Q: The target is 8-oxo-dGTP diphosphatase from the Parcubacteria group: MTNKLSYIGTKAIICDGDKILITQEPLTFIGGGKWELPGGKLSEGEEQTPLEESLRREIEEELGKNIRVKIENVVDIVRRPWNKPGAQANLVFLATFRCTYISGDITLSDENHAFAWVTKDELKNYEFISGYLPVLENFFEKTK

The starting binder is an antibody Fv, numbered sequentially along each chain: VH: QVQLVQSGAEVKKPGESVKVSCKASGYDFTDYAIHWVRQAPGQGLEWMGWIIPYNGETQYNEKFKGRVTITADKSTSTAYMELSSLRSEDTAVYYCARSKTYMDYWGQGTTVTVSS VL: DIQMTQSPSSLSASVGDRVTITCKASQNIHQPLAWYQQKPGKAPKLLISSASTLQSGVPSRFSGSGSGTDFTLTISSLQPEDFATYFCQQTFPTRNTFGQGTKVEIK

Co-folded model of the target and the binder:
């Protein structure tokens, strides 16, 4: 019997009223310019790091140091294929946190093509990486 | 360090095809898209399409669909653009450029002249 | 398709002048707008990414602003090496459109 190997990481559903923040992957990533959530895989050395700290690092790296969010609780998992050539695993699990936007401007890193604040009804206007849309639809359903 | 080196100038007749190469070095070829952009004499920049080398996915400007094919060879870190059924208005300098988000490094350009 | 309308098409200016070039998108493109400089016989050079992020090695007299549909490139004090053609380019969501270009000439 052989255990399944997976990457792990964190993602944030950052809420501001009835809107959430979504981000667009660069063309060269597995998503090819499709939409997802801020966050990413754990970095080397984060094996014992609390997941909230890893998520805060990702938020600062991707959205800049001026945005302030409250990281709350894990609400779901994004589970999706990982098909990058040379990868050791073909699956990734992303613990997905509810977060609240507090203040500050977003300064995107080169790891993101664009961002948007969207309502539940606007999700249909965006093409998401596999696994994200069901999680977001469930989130809106449970939080009204 | 990052370099995109394109194949040399081409002179073609109407109705022929041209294939321009773009050899990348100094970075991981599969981490960036390759775009093709052309510029007719005295004119602006015109985006032709892109390829994502790691999976071969492409997107083309509708103006060129049916005539343009963009490919990549990961083993040689080389992208190609082939334009078929050439016309005199296809006379231009053809550039490749890499992009993760924006076109930060460009090839030197390849002049393609289409004349009878 | 998203159209990018760049203004003006050309301008004449003196060294030391403040120069402003605008691009208008036909629909909301959020942030992915770049500005390029091109000198005759050369490939374009990326100046500004994400509407306002200055690229490494680009002089601080260059700045960009805007989001959504209206974008501006500013050269605060024009230098002799800045005489060139400038292009904006949108890349939202994945398709690309260049503005028609603005030629900046010495007066």
């Amino acid at each position: 019997m052989t255990n399944k190997l997976s990457y792990i990481g964190t993602k944030a559903i950052i809420c501001d009223g009835d809107k959430i923040l979504i981000t667009q992957e660069p063309l060269t990533f597995i998503g090819g310019g499709k939409w997802e959530l801020p966050g990413g895989k754990l970095s080397e050395g984060e094996e014992q790091t609390p997941l909230e700290e890893s998520l805060r690092r990702e938020i600062e790296e991707e959205l800049g140091k001026n945005i302030r969010v409250k990281i709350e609780n894990v609400v779901d998992i994004v589970r999706r294929p990982w098909n990058k050539p040379g990868a050791q695993a073909n699956l990734v699990f992303l613990a997905t946190f509810r977060c609240t936007y507090i203040s500050g401007d977003i300064t995107l890193s080169d790891e993101n093509h664009a961002f948007a604040w969207v309502t539940k009804d606007e999700l249909k206007n965006y093409e998401f990486i596999s696994g994200y849309l069901p999680v977001l639809e469930n989130f809106f359903e449970k939080t009204k | 360090q990052v370099q995109l080196v394109q194949s040399g100038a081409e002179v073609k007749k109407p109705g022929e095809s041209v294939k321009v190469s773009c050899k990348a070095s100094g970075y991981d070829f599969t981490d960036y898209a390759i775009h093709w952009v052309r510029q007719a004499p005295g004119q602006g920049l015109e985006w032709m399409g892109w390829i994502i080398p790691y999976n071969g996915e492409t997107q083309y400007n509708e103006k060129f669909k049916g005539r343009v094919t963009i490919t990549a060879d990961k083993s040689t870190s080389t992208a190609y653009m082939e334009l078929s059924s050439l016309r005199s208005e296809d006379t231009a300098v053809y550039y490749c450029a890499r992009s993760k988000t924006y076109m930060d490094y460009w090839g030197q350009g390849t002049t393609v002249t289409v004349s009878s | 398709d998203i159209q990018m309308t760049q203004s003006p098409s050309s301008l004449s200016a003196s060294v030391g002048d403040r120069v402003t070039i605008t691009c208008k998108a036909s629909q909301n493109i959020h942030q992915p707008l770049a500005w390029y400089q091109q000198k005759p016989g050369k490939a374009p050079k990326l100046l500004i990414s994400s509407a306002s992020t200055l690229q490494s090695g680009v002089p601080s007299r260059f700045s960009g602003s805007g989001s959504g549909t209206d974008f501006t490139l500013t050269i605060s004090s024009l230098q002799p090496e800045d005489f060139a053609t400038y292009f904006c380019q949108q890349t939202f969501p994945t398709r690309n459109t260049f503005g028609q270009g603005t030629k900046v000439e010495i007066k």

A: All structures and binding effects here are computed predictions, not experimental findings.

Q: Would light-chain proline 32 to isoleucine strengthen the binder's grip?

A: No, it greatly weakens the predicted grip. Light-chain Pro32 rests against target His113 and Ala114, whereas the isoleucine variant cannot be placed reliably on the target. Isoleucine may be too bulky for this spot. The starting design remains the current lead.

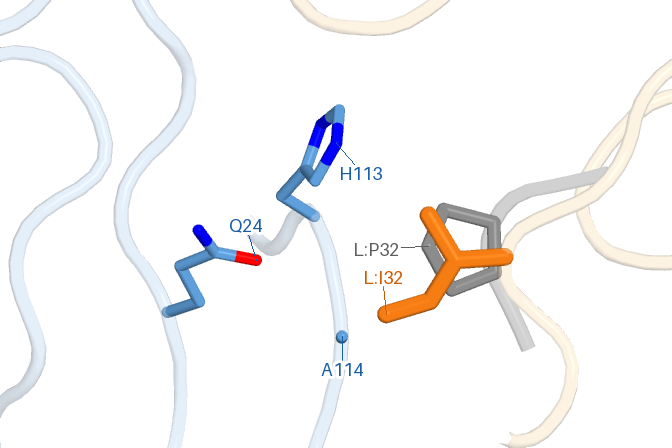
Light-chain proline 32 to isoleucine is overlaid on the earlier pose, with the old side chain gray, the new one orange, and target Gln24, His113 and Ala114 blue. Only one of the repeated predictions is pictured each time, with dashes for its possible hydrogen bonds; the description keeps to bonds found in a majority of the models.

Q: How does binding shift, if at all, with heavy-chain isoleucine 52 to valine and threonine 101 to arginine?

A: Predicted binding shifts sharply downward. Heavy-chain Ile52 grazes target Leu27 and Thr28, and heavy-chain Thr101 grazes target Pro26, Asp110, Asn112 and His113. The variant has no dependable binding arrangement. A long arginine might crowd that space, but neither substitution is tested alone.

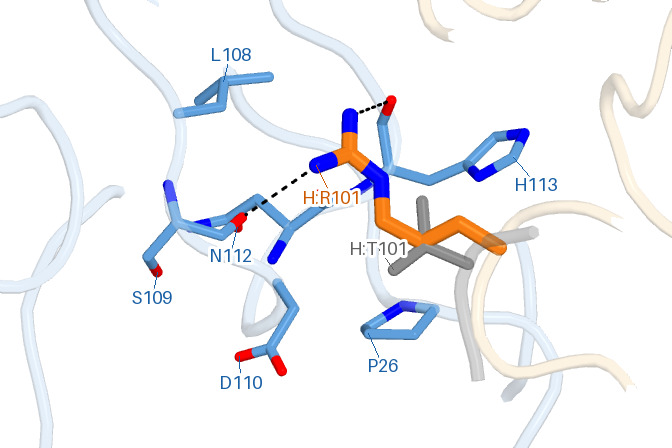
Heavy-chain threonine 101 to arginine is shown with target Pro26, Asp110, Asn112 and His113.

Q: Does heavy-chain lysine 100 to arginine enhance binding?

A: No, modelled binding is about the same. Both long, positive side chains lie against target Phe29, which may make them interchangeable here. Heavy-chain Thr101 gains a backbone hydrogen bond to target His113 without evident benefit, and lysine stays.

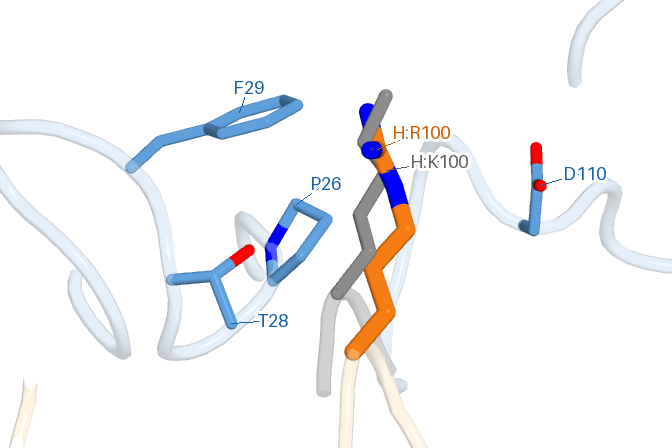
Heavy-chain lysine 100 to arginine appears with target Pro26, Phe29 and Asp110.

Q: Is heavy-chain threonine 101 to serine, with light-chain threonine 94 to phenylalanine, positive, negative or null for affinity?

A: Strongly positive, by prediction, and both enter the current lead. Heavy-chain Ser101 hydrogen-bonds to and packs against target His113, which threonine only brushes. Light-chain Phe94 keeps threonine's contacts with target Leu27 and Gly33 and adds Gln24, Pro26 and His113. The backbone hydrogen bond of light-chain Pro93 moves from target Gln24 to His113, while heavy-chain Tyr54 leaves target Ile30. The broad ring plausibly fills spare room and the smaller serine may aim its hydroxyl better, though their contributions cannot be separated.

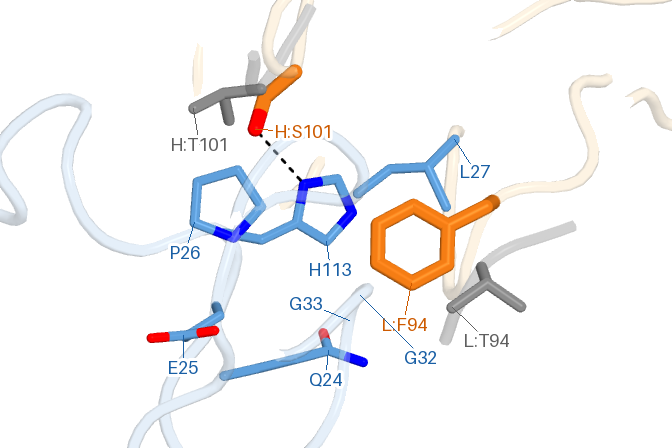
Light-chain threonine 94 to phenylalanine and heavy-chain threonine 101 to serine appear with target Gln24, Pro26, Leu27, Gly33 and His113.

Q: Would heavy-chain lysine 100 to glutamine and light-chain proline 93 to threonine tighten the grip?

A: No, the computed grip is much weaker than the current lead's. Heavy-chain Lys100 lies against target Pro26 and Phe29, while glutamine makes only glancing contacts. Light-chain Thr93 loses proline's backbone hydrogen bond to target His113, and heavy-chain Trp50 and Ile52 come off target Leu27. Proline's rigid ring may help hold its loop in shape.

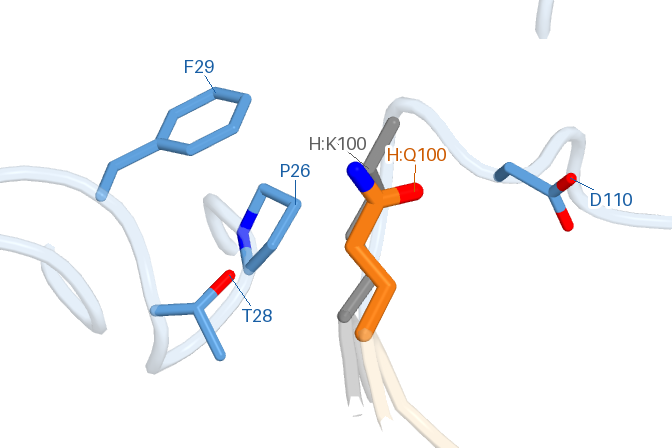
Heavy-chain lysine 100 to glutamine is shown with target Pro26, Thr28, Phe29 and Asp110.

Q: Where does binding move with heavy-chain isoleucine 52 to methionine and lysine 100 to proline?

A: It is predicted to fall steeply. Heavy-chain Met52 keeps target Leu27 and adds Thr28, but heavy-chain Pro100 loses target Phe29 and scarcely reaches Pro26. Proline's short reach and constrained backbone may outweigh the added packing.

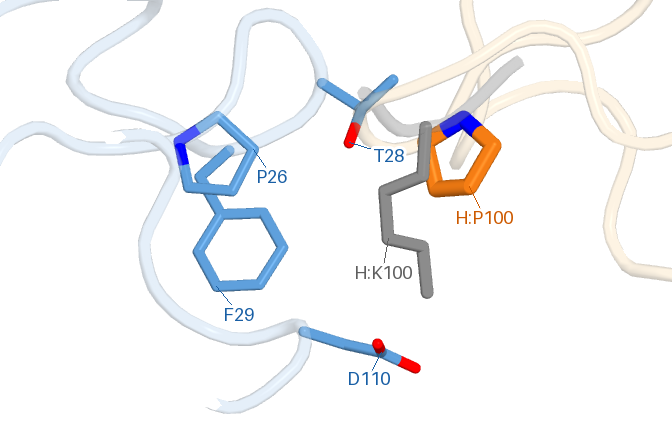
Heavy-chain lysine 100 to proline appears with target Pro26, Thr28 and Phe29.

Q: Do light-chain proline 32 to tryptophan and phenylalanine 92 to leucine enhance binding?

A: No, they greatly reduce expected binding. Light-chain Pro32 meets target His113 and Ala114, and light-chain Phe92 meets target Trp35 and Ala114. The variant yields no trustworthy placement, so crowding by tryptophan and lost aromatic packing are only possibilities.

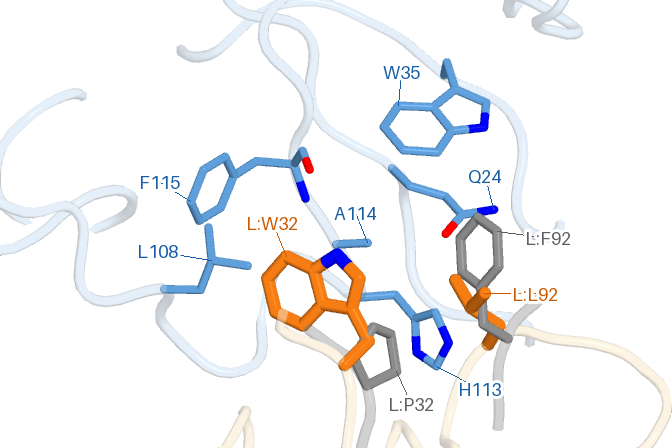
Light-chain proline 32 to tryptophan and phenylalanine 92 to leucine are overlaid on the earlier pose with target Trp35, His113 and Ala114.

Q: How would you rate heavy-chain serine 101 to alanine with light-chain threonine 91 to asparagine?

A: Strongly negative for predicted affinity. Alanine lacks the hydroxyl that bonds to target His113 and hardly contacts that residue. Light-chain Asn91 preserves threonine's packing and backbone bond to the same histidine, though light-chain Phe92 loses target Ala114. The missing hydroxyl is a plausible cause, but asparagine may contribute.

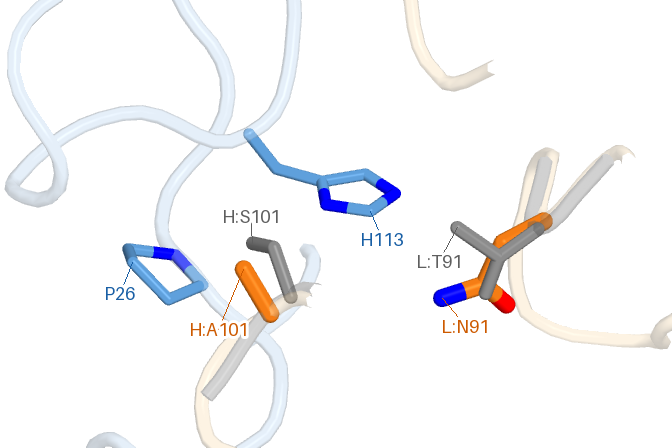
Light-chain threonine 91 to asparagine and heavy-chain serine 101 to alanine appear with target Pro26 and His113.

Q: Would light-chain proline 32 to valine strengthen the grip?

A: Yes, it strengthens predicted binding and joins the current lead. Valine touches target His113 and Ala114 just as proline does, so the contacts do not explain the gain. Given the isoleucine and tryptophan rounds, the site probably suits a compact hydrophobic side chain.

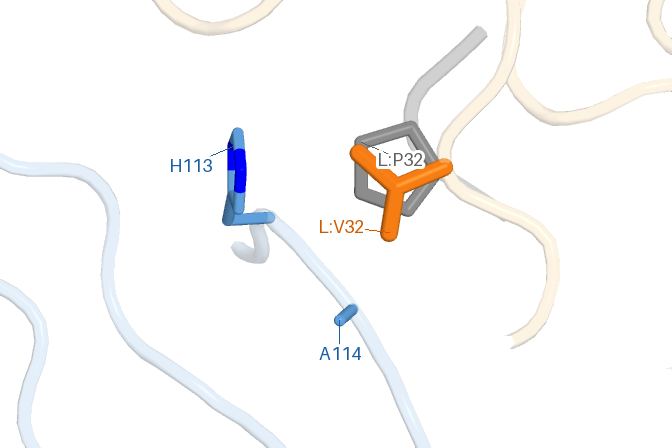
Light-chain proline 32 to valine is shown with target His113 and Ala114.

Q: How does binding shift with light-chain histidine 30 to leucine and threonine 53 to asparagine?

A: Modelled binding shifts upward, and both are carried forward. Light-chain His30 only skims target Phe115, Ala116 and Tyr126, whereas leucine settles against target Trp35, whose ring suits a nonpolar partner. Light-chain Thr53 grazes target Thr107, while asparagine's amide hydrogen-bonds to the backbone of target Leu108. Either substitution, or both, could supply the gain.

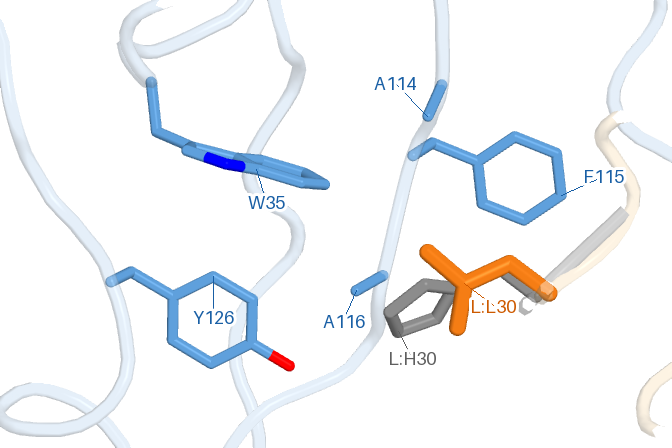
Light-chain histidine 30 to leucine appears with target Trp35, Phe115, Ala116 and Tyr126.

Q: Does changing light-chain asparagine 53 to threonine and phenylalanine 94 to threonine enhance binding?

A: No, these reversions reduce predicted binding. Light-chain Thr53 gives up the bond to target Leu108. Light-chain Thr94 keeps target Leu27 but loses Gln24, Gly33 and His113, and heavy-chain Lys100 slips off target Pro26 and Phe29. This fits a role for the amide and the ring without isolating either.

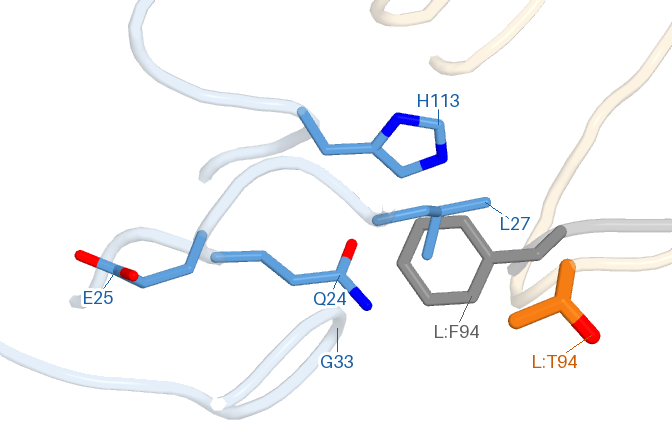
Light-chain phenylalanine 94 to threonine is shown with target Gln24, Leu27, Gly33 and His113.

Q: Is heavy-chain serine 101 to proline, with light-chain phenylalanine 94 to leucine, positive, negative or null?

A: Strongly negative for computed affinity. Heavy-chain Pro101 still touches target His113 but lacks serine's hydrogen bond. Light-chain Leu94 retains target Leu27 and Gly33 but loses Gln24 and His113, while heavy-chain Lys100 loses packing with target Pro26 and Asp110. Nonpolar contact alone seems insufficient around the histidine.

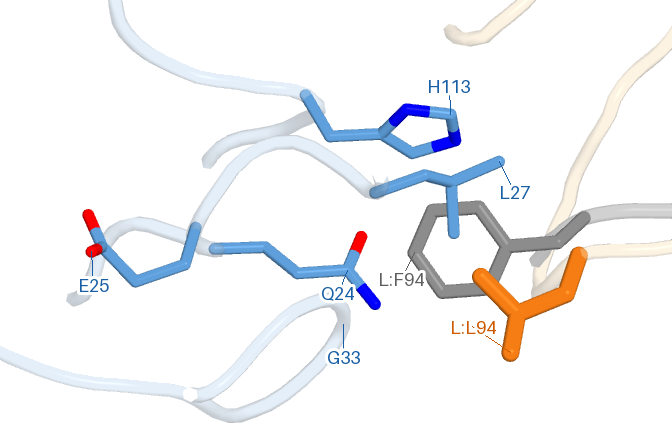
Light-chain phenylalanine 94 to leucine appears with target Gln24, Leu27, Gly33 and His113.

Q: Would light-chain phenylalanine 92 to tyrosine and phenylalanine 94 to isoleucine give a firmer grip?

A: No, the expected grip weakens. Light-chain Tyr92 preserves the contacts with target Trp35 and Ala114, but light-chain Ile94 holds only target Leu27. Heavy-chain Lys100 again leaves target Pro26 and Phe29. Isoleucine's narrower coverage is the likelier cause, although tyrosine's hydroxyl could also carry a cost.

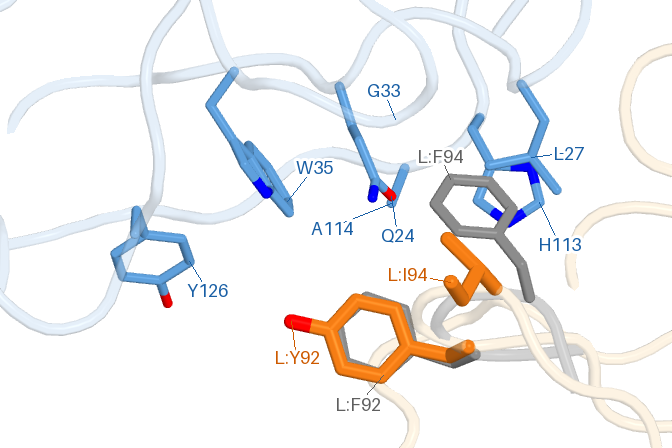
Light-chain phenylalanine 94 to isoleucine and phenylalanine 92 to tyrosine appear with target Leu27, Trp35, His113 and Ala114.

Q: What shift, if any, comes with heavy-chain isoleucine 52 to valine and serine 101 to glycine?

A: Predicted binding shifts downward. Valine keeps isoleucine's contact with target Leu27, but glycine, having no side chain, loses serine's hydrogen bond and packing with target His113. Heavy-chain Lys100 also loses target Pro26 and Phe29, perhaps because the neighbouring glycine loosens the loop.

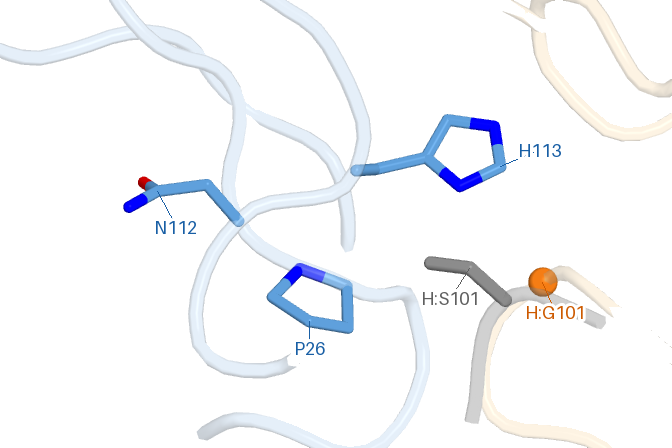
Heavy-chain serine 101 to glycine is shown with target Pro26, Asn112 and His113.

Q: Does heavy-chain lysine 100 to tryptophan enhance binding?

A: No, it sharply reduces modelled binding. In the current lead, lysine lies against target Pro26, Phe29 and Asp110 and forms a salt bridge with that aspartate. Tryptophan keeps the packing but trades the bridge for a hydrogen bond to the aspartate's backbone. Since arginine is tolerated in the starting design, positive charge on a flexible chain probably matters.

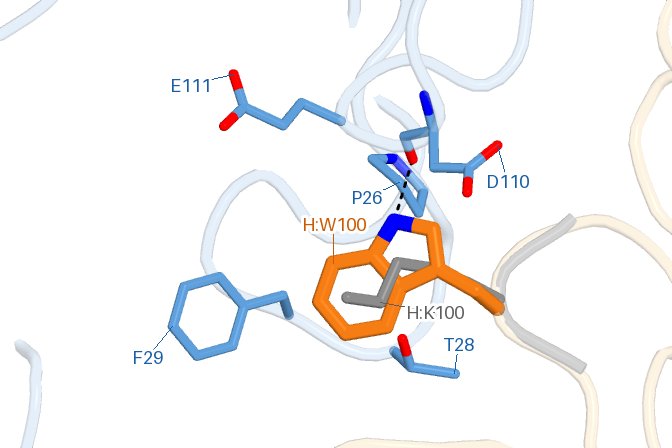
Heavy-chain lysine 100 to tryptophan appears with target Pro26, Phe29 and Asp110.

Q: How would you rate light-chain threonine 91 to arginine with phenylalanine 94 to leucine?

A: Strongly negative for predicted affinity. Light-chain Arg91 keeps threonine's contacts with target His113 and adds Leu27, while light-chain Leu94 loses target Gln24 and His113. The binder also changes position, perhaps to accommodate arginine. Heavy-chain Lys100 loses packing with target Phe29 and Asp110, and light-chain Phe92 leaves target Ala114. New heavy-chain contacts with target Thr28 and Phe29 apparently do not compensate.

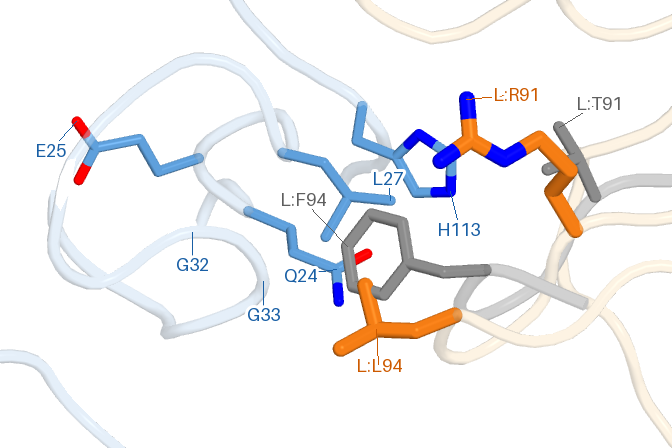
Light-chain phenylalanine 94 to leucine and threonine 91 to arginine appear with target Gln24, Leu27, Gly33 and His113.

Q: Which design is best overall?

A: It combines heavy-chain Ser101 with light-chain Leu30, Val32, Asn53 and Phe94. It is predicted to bind far better than the start, with a confidently modelled interface.

Its sequence is: VH: QVQLVQSGAEVKKPGESVKVSCKASGYDFTDYAIHWVRQAPGQGLEWMGWIIPYNGETQYNEKFKGRVTITADKSTSTAYMELSSLRSEDTAVYYCARSKSYMDYWGQGTTVTVSS VL: DIQMTQSPSSLSASVGDRVTITCKASQNILQVLAWYQQKPGKAPKLLISSASNLQSGVPSRFSGSGSGTDFTLTISSLQPEDFATYFCQQTFPFRNTFGQGTKVEIK

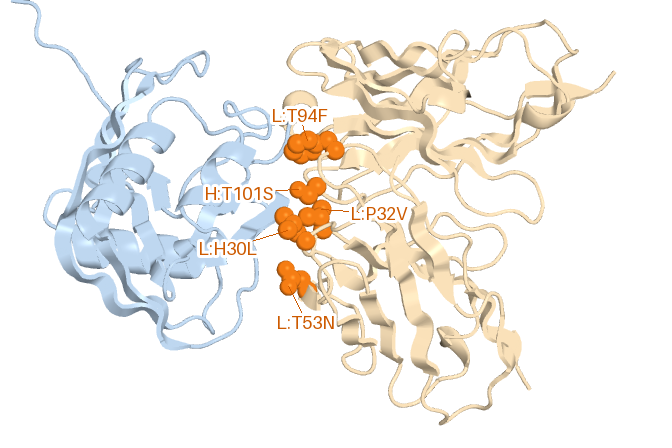
The whole final complex shows the target in pale blue, the binder in pale orange, and side chains that differ from the start as orange spheres.

Q: What does this target want from a binder?

A: The predictions favor surrounding target His113 with a small hydroxyl at heavy-chain 101, an aromatic ring at light-chain 94, a compact valine at light-chain 32, and backbone hydrogen bonds from light-chain Thr91 and Pro93. They also favor a long, positive side chain at heavy-chain 100, beside target Phe29 and Asp110.

Around that core, the preferred design sets nonpolar light-chain Leu30 and Phe92 against target Trp35, and heavy-chain Trp50 and Ile52 against target Leu27. The amides of light-chain Gln31 and Asn53 bond to the target backbone at Phe115 and Leu108.

The predictions argue against anything larger than valine at light-chain 32 and against removing the charge at heavy-chain 100. On the less direct evidence of paired substitutions, they also discourage losing the heavy-chain Ser101 hydroxyl, shrinking light-chain Phe94, or replacing light-chain Thr91 or Pro93.